Designing a minibinder for a sigma-70 region 2 domain

The surface that the binder covers is a stretch of helices where aromatic and aliphatic side chains lie among several arginines. It belongs to an RNA polymerase sigma-70 region 2 domain-containing protein from Micromonospora, and the binder, 68 residues long, lays two helices across it.

The target sequence, which may be one domain of the protein, is MPVSPVYVVPGPESANDLVKRVADRDRAAFGRLYRRLVRVVFIQVCEIVGRPSVAVAVTRAVFVEVWQLAPRCAVGQVDGLAWVAAIADRRAAERLREIDGPPRPSAPDTTSSSVAN

The starting binder is PSSIIEEIDKMFAEYAMKYMAAQAKIKAGKKKKKAKKEAKKLKKLLEKAEDLFLEAIFLQLDELENNQ

The two are predicted to dock like this:
Amino acid sequence: MPVSPVYVVPGPESANDLVKRVADRDRAAFGRLYRRLVRVVFIQVCEIVGRPSVAVAVTRAVFVEVWQLAPRCAVGQVDGLAWVAAIADRRAAERLREIDGPPRPSAPDTTSSSVAN
Amino acid sequence: PSSIIEEIDKMFAEYAMKYMAAQAKIKAGKKKKKAKKEAKKLKKLLEKAEDLFLEAIFLQLDELENNQ
């Protein structure tokens, strides 16, 4: 909903501005960033892991990481939305790999042990 | 506190999935009046679940800082 003059976009603080304020430990800014992104992050994670119950836990971990890493997020050249989306992609892929079983590197000892015998 | 967190997680996931399903029905043009009424109800429930989920995140953050 528009709040004041027409040119003011809903949520006048950009995601980058919110991440910078989160880096300064601003809980209200984190809440605003969270409310903007939580549904999108949950949907994105669901699409990767396939189970809503797993996706919820990953979504929580995403926002914990956002809080913890915001002070290290370098700068105005980082797109805050892309940064959060990348965290979501990474954590969802890691969790999916844990659920499906990690791909093991081919163990040459499996084949080499047979041959040496 | 693990059981209250699990209940919050279940509520959030359930209402989010139901809300998206209701939105899909609206997009498909099926029973628009009924689907819009259901989506409005689910949106309010989802917003409450999202608020609780945020509070649970802050509790987790507080615990992490206390262990540091």

All structures and binding effects here are computed rather than measured, and they may be mistaken. Every replacement is made in the binder, on the best design so far.

Does predicted binding get worse or better when leucine 46 goes to isoleucine? Worse, most likely. Both side chains rest against the target's Arg39. Isoleucine branches closer to the backbone and may suit the helix less well, but the contacts do not explain the loss. Leucine stays.

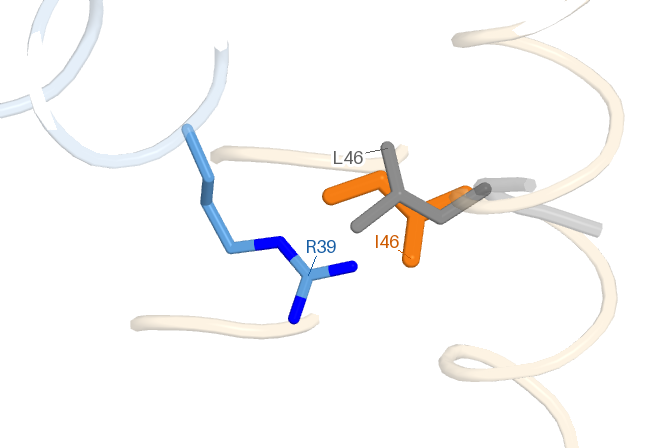
Leucine 46 to isoleucine beside the target's Arg39, with the old side chain in gray, the new one in orange and target residues in blue. Throughout, dashed lines are the polar contacts of just the one model drawn; some don't hold up in repeat predictions, and the text doesn't count them.

Might we expect poorer binding from phenylalanine 12 to leucine, phenylalanine 53 to histidine, leucine 54 to methionine and leucine 64 to arginine together? Yes, far poorer. Leu12 keeps the target's Val56 but loses Val38 and Phe42. His53 hydrogen-bonds to the target's Tyr34 while giving up Val38, Val56 and Thr59. Met54 trades the target's Phe30 for Gly31, and position 64 remains marginal. Lost hydrophobic contact is a plausible cause, though no single replacement can be blamed.

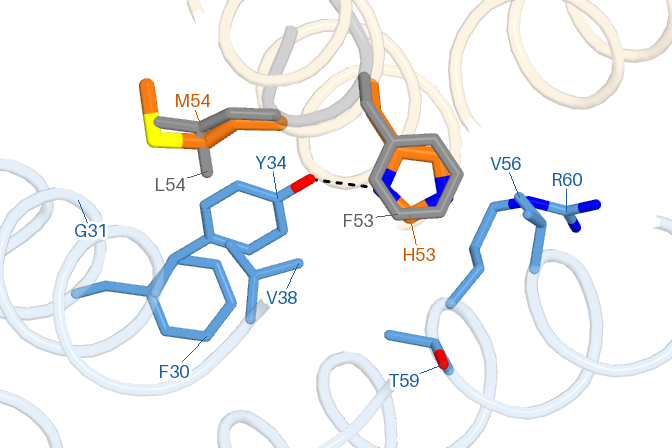
Phenylalanine 53 to histidine and leucine 54 to methionine, with the target's Phe30, Tyr34, Val38 and Val56.

Can aspartate 51 to asparagine out-bind the best design so far? No, the prediction is a tie. The salt bridge to the target's Arg35 becomes a hydrogen bond, and the binder's Gln60 slips off the target's Val64. A neutral partner seems to serve this arginine about as well, and aspartate is retained.

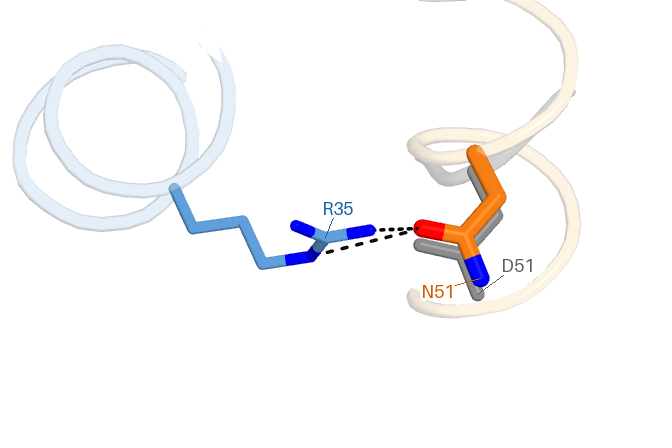
Aspartate 51 to asparagine beside the target's Arg35.

Following leucine 46 to threonine, phenylalanine 53 to aspartate, leucine 54 to valine and leucine 61 to isoleucine, how does the binder compare? It is predicted to bind far worse. It cannot be placed reliably on the target, so we have no new contacts to read. Phe53 had lain among the target's Tyr34, Val38 and Val56, where a charge would probably be costly, but the other replacements may contribute.

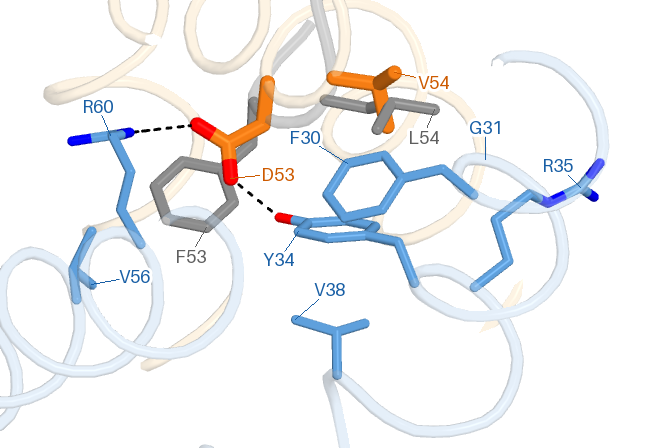
Phenylalanine 53 to aspartate and leucine 54 to valine, with the target's Phe30, Tyr34, Val38 and Val56.

Is aspartate 9 to methionine better, worse or the same for predicted binding? Better. Aspartate touched the target's Val56 and formed a salt bridge with Arg60; methionine lies along Val56, Ala57 and Arg60. Elsewhere, the binder's Ala13 gains the target's Phe42, while Phe53 loses Thr59. A longer side chain may simply fit this spot more comfortably. This becomes the best design so far.

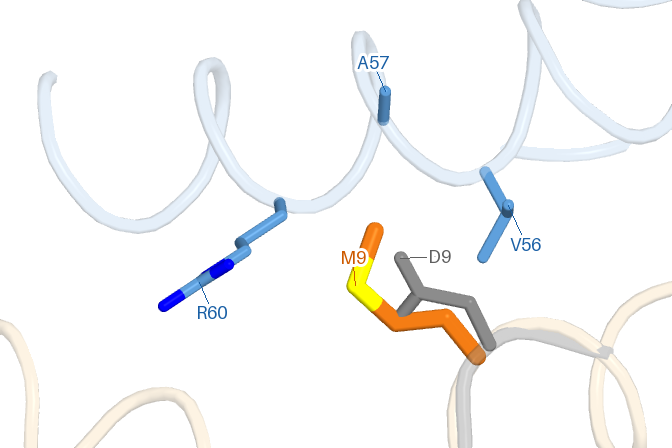
Aspartate 9 to methionine, with the target's Val56, Ala57 and Arg60.

Should binding get worse or better with phenylalanine 12 to leucine, leucine 54 to aspartate, phenylalanine 58 to aspartate and leucine 61 to tyrosine? Much worse, most likely. The model finds no convincing arrangement for the pair. The original residues at 54, 58 and 61 all touched the target's Phe30, and carboxylates would be poor neighbours for that ring, although this trial cannot separate the causes.

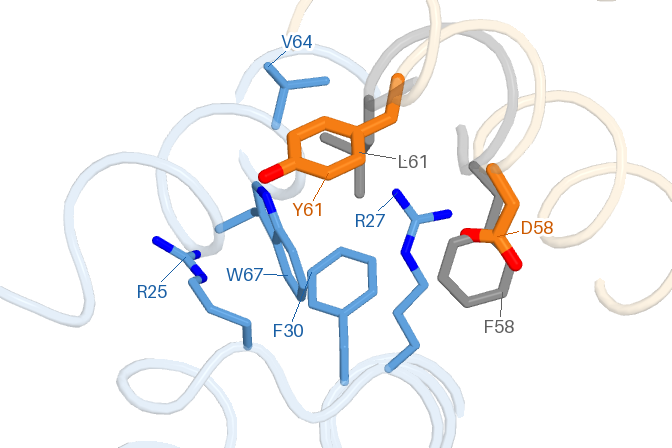
Leucine 61 to tyrosine and phenylalanine 58 to aspartate, laid onto the earlier design's pose, with the target's Arg27, Phe30, Val64 and Trp67.

Might alanine 16 to isoleucine, methionine 17 to tryptophan, leucine 46 to tryptophan and glutamate 50 to leucine weaken binding? Yes, a large loss is expected. Ile16 and Trp46 keep their predecessors' partners, but Trp17 leaves the target's Phe42 for Cys46, and Leu50 lacks the salt bridge to Arg39. The binder's unchanged Phe12 also loses the target's Val38 and Phe42, and Leu54 loses Gly31, which suggests that the added bulk pushes good contacts apart.

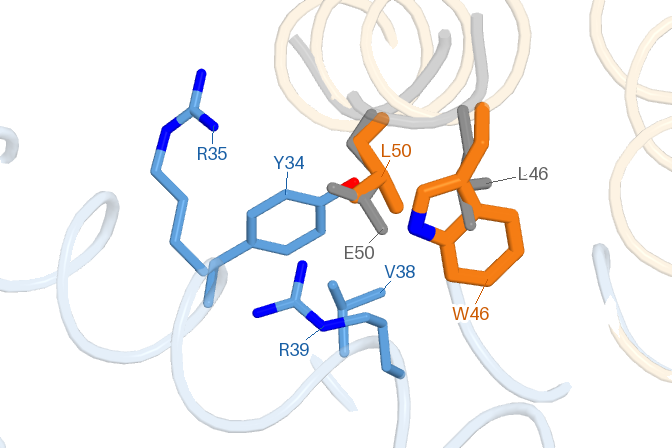
Glutamate 50 to leucine and leucine 46 to tryptophan, with the target's Tyr34, Val38 and Arg39.

Can aspartate 62 to glutamine improve on the best design so far? No, it ties in the prediction. Aspartate forms a salt bridge with the target's Arg27, which glutamine only grazes. That bridge apparently adds little, perhaps because water competes for it. Aspartate stays.

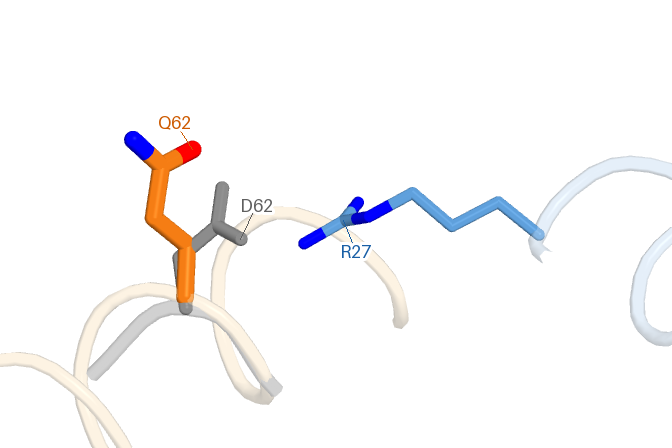
Aspartate 62 to glutamine beside the target's Arg27.

How does the binder fare following alanine 13 to glutamate? It is expected to bind comparably. Glutamate keeps the target's Pro52 and Val56 and exchanges Phe42 for Ser53. There seems to be room for a longer, charged side chain, but the design keeps alanine after this trial.

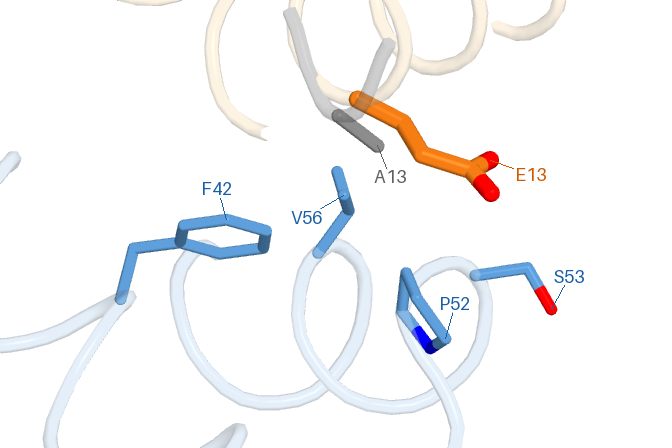
Alanine 13 to glutamate, with the target's Phe42, Pro52, Ser53 and Val56.

Taken together, are alanine 16 to glycine, methionine 17 to alanine, aspartate 51 to glycine and phenylalanine 53 to tryptophan better, worse or the same? Far worse, by prediction. Gly16 and Ala17 largely abandon the target's Phe42, Gly51 gives up the bridge to Arg35, and Trp53 misses Val38. The binder's Met9 and Ala13 shed contacts too. Glycine tends to destabilize helices, so both fold and fit may suffer.

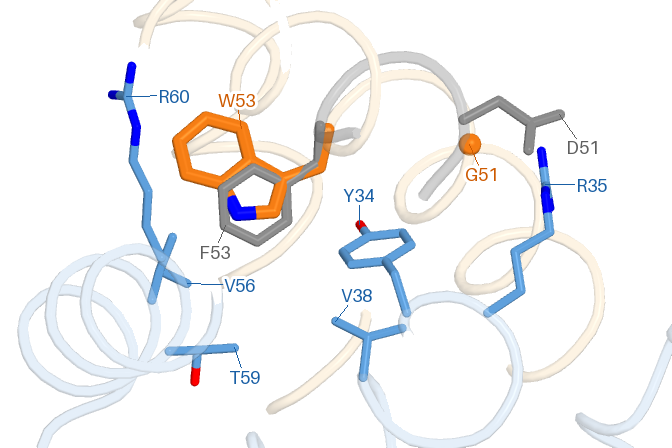
Phenylalanine 53 to tryptophan and aspartate 51 to glycine, with the target's Tyr34, Arg35, Val38 and Val56.

Does binding get worse or better with methionine 9 to glutamate? Most likely neither, according to the model. Glutamate keeps the target's Val56, loses Ala57 and restores the salt bridge to Arg60, while the binder's Phe53 regains Thr59. Since glutamate matches methionine, which beat aspartate, length may matter more here than charge. Methionine remains in place.

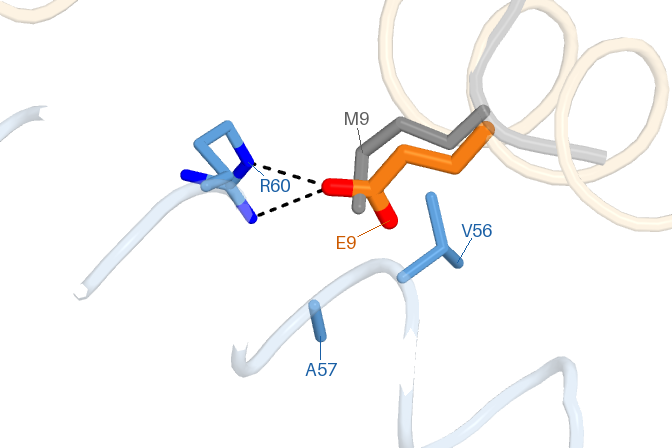
Methionine 9 to glutamate, with the target's Val56, Ala57 and Arg60.

Would we expect poorer binding from tyrosine 19 to phenylalanine, leucine 46 to histidine, leucine 54 to alanine and aspartate 62 to methionine? Yes, poorer binding is predicted. Position 19 loses its faint touch on the target's Arg39, which His46 still meets, and Met62 cannot bridge to Arg27. Ala54 stays against the target's Tyr34, adding a backbone hydrogen bond, but no longer reaches Phe30 or Gly31. That gap may be part of the cost, despite the binder's Ile57 gaining the target's Phe63.

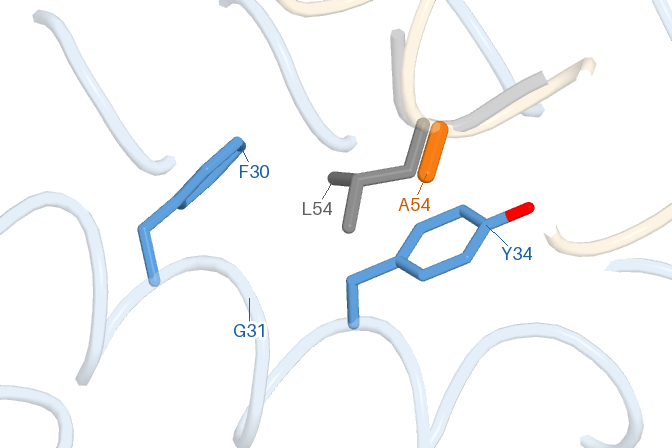
Leucine 54 to alanine, with the target's Phe30, Gly31 and Tyr34.

Can serine 2 to lysine out-bind the best design so far? No, a tie is predicted. This residue sits in the loop at the binder's start, and neither side chain makes lasting contact with the target. Serine is kept.

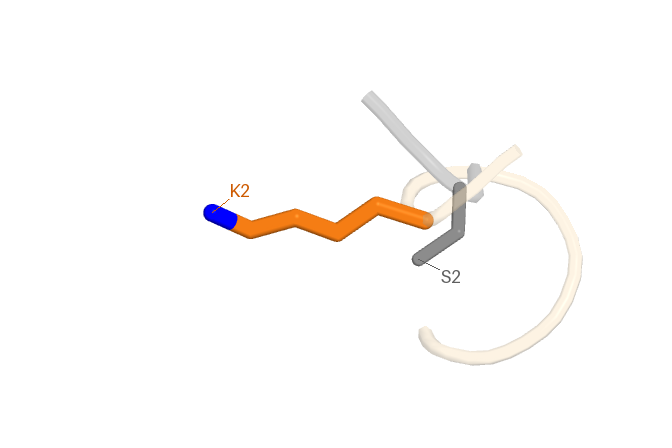
Serine 2 to lysine, with no target residue near enough to draw.

Following glutamate 50 to aspartate, aspartate 51 to glutamate, phenylalanine 58 to tyrosine and aspartate 62 to serine, where does the binder stand? It is predicted to bind worse. The salt bridges to the target's Arg39 and Arg35 survive, and Tyr58 adds hydrogen bonds to the backbone of Arg27 and Gly31. However, the shorter Asp50 loses its nonpolar contact with the target's Val38 and Arg39, and Ser62 leaves Arg27. The new hydrogen bonds apparently do not cover the losses.

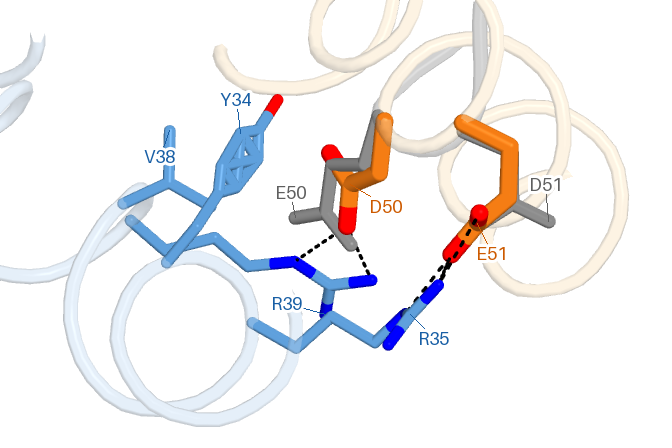
Glutamate 50 to aspartate and aspartate 51 to glutamate, with the target's Arg35, Val38 and Arg39.

Is isoleucine 57 to asparagine better, worse or the same for predicted binding? Far worse. Isoleucine sat against the rings of the target's Phe30 and Tyr34; asparagine leaves both and hydrogen-bonds to Arg60. Even a new salt bridge from the binder's Glu65 to the target's Arg25 does not compensate. With only one replacement involved, we can reasonably infer that this aromatic patch needs a hydrophobic partner.

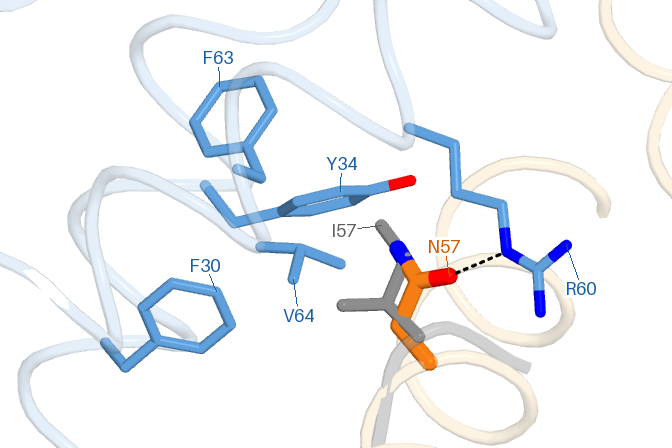
Isoleucine 57 to asparagine, with the target's Phe30, Tyr34 and Arg60.

Should isoleucine 5 to valine make binding worse or better? Most likely neither. Each only brushes the target's Arg60, so removing one carbon probably disturbs little. Isoleucine stays.

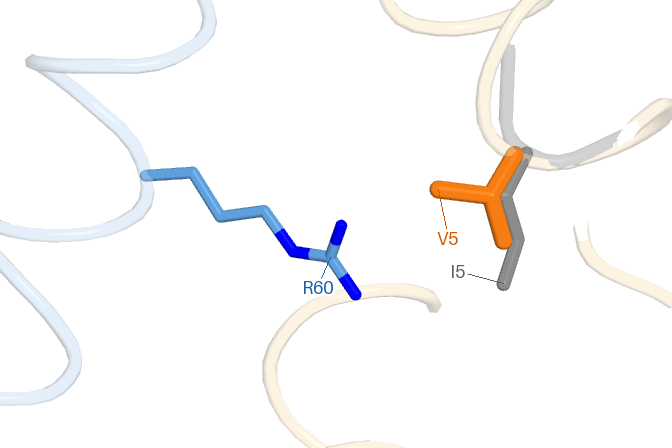
Isoleucine 5 to valine near the target's Arg60.

Might isoleucine 5 to tyrosine, alanine 13 to tryptophan, glutamate 50 to isoleucine and phenylalanine 58 to isoleucine bind more poorly as a set? Yes, that is the expectation. Tyr5 drifts from the target, and Trp13 finds no partners beyond alanine's. Ile50 lies against the target's Tyr34, Val38 and Arg39 without a salt bridge, while Ile58 loses Phe30 and hardly reaches Arg27. Either of these last two changes could account for the decline.

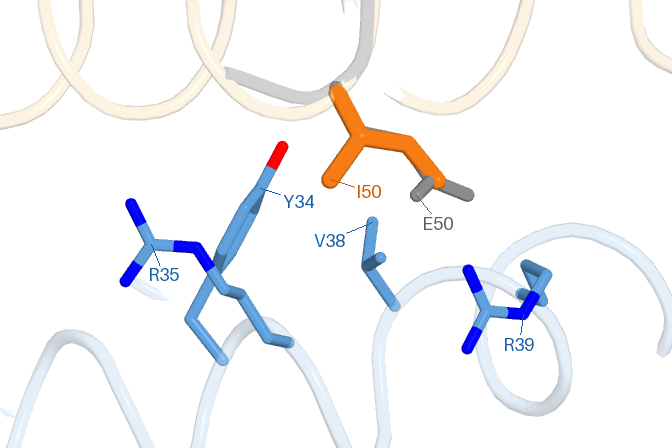
Glutamate 50 to isoleucine, with the target's Tyr34, Val38 and Arg39.

Can serine 3 to glutamate, methionine 9 to glutamate, alanine 13 to glutamate and leucine 61 to isoleucine together out-bind the best design so far? Yes, the prediction is that they can. Glu3 stays clear of the target, Glu9 bridges to its Arg60, and Glu13 reaches its Ser53. Ile61 meets the target's Phe30, Val64 and Trp67, as leucine did. Elsewhere, the binder's Ile5 settles against the target's Arg60, Phe53 regains Thr59, and Leu54 adds a backbone hydrogen bond to Tyr34. Extra negative charge may suit this arginine-rich surface, but Glu9 and Glu13 each tied alone, so no one replacement earns the credit. All four are kept.

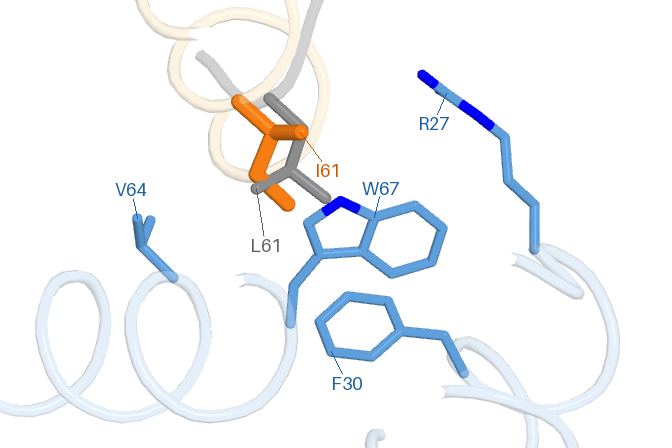
Leucine 61 to isoleucine, with the target's Arg27, Phe30, Val64 and Trp67.

This is the best design overall, with a confidently modelled interface and better predicted binding than the start. It carries Glu3, Glu9, Glu13 and Ile61.

Its sequence is PSEIIEEIEKMFEEYAMKYMAAQAKIKAGKKKKKAKKEAKKLKKLLEKAEDLFLEAIFLQIDELENNQ

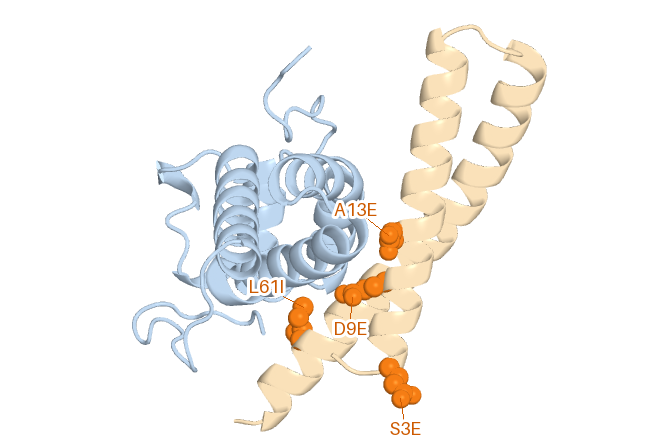
The whole final complex, with the target in pale blue, the binder in pale orange and side chains that differ from the start as orange spheres.

So what does this target want? The predictions favor a hydrophobic centre. The clearest case is the binder's Ile57, against the target's Phe30 and Tyr34. Trials with several replacements also support keeping Phe12 and Phe53 over the target's Val38 and Val56, Leu54 and Phe58 by its Phe30, and Ala16 and Met17 by its Phe42. Binder position 61 accommodates leucine or isoleucine, while position 46 prefers leucine.

Around that centre, the predictions favor side chains long enough to lie along the target: glutamate or methionine at binder position 9, by the target's Arg60, and, less certainly, glutamate at 50, by its Arg39. Binder positions 51 and 62 can each give up a salt bridge at little predicted cost, and 2, 5 and 13 tolerate the single replacements tried. What the predictions discourage is putting polar or charged groups in the centre, shrinking its side chains, or crowding it with bulky ones, even when a new hydrogen bond comes with the change.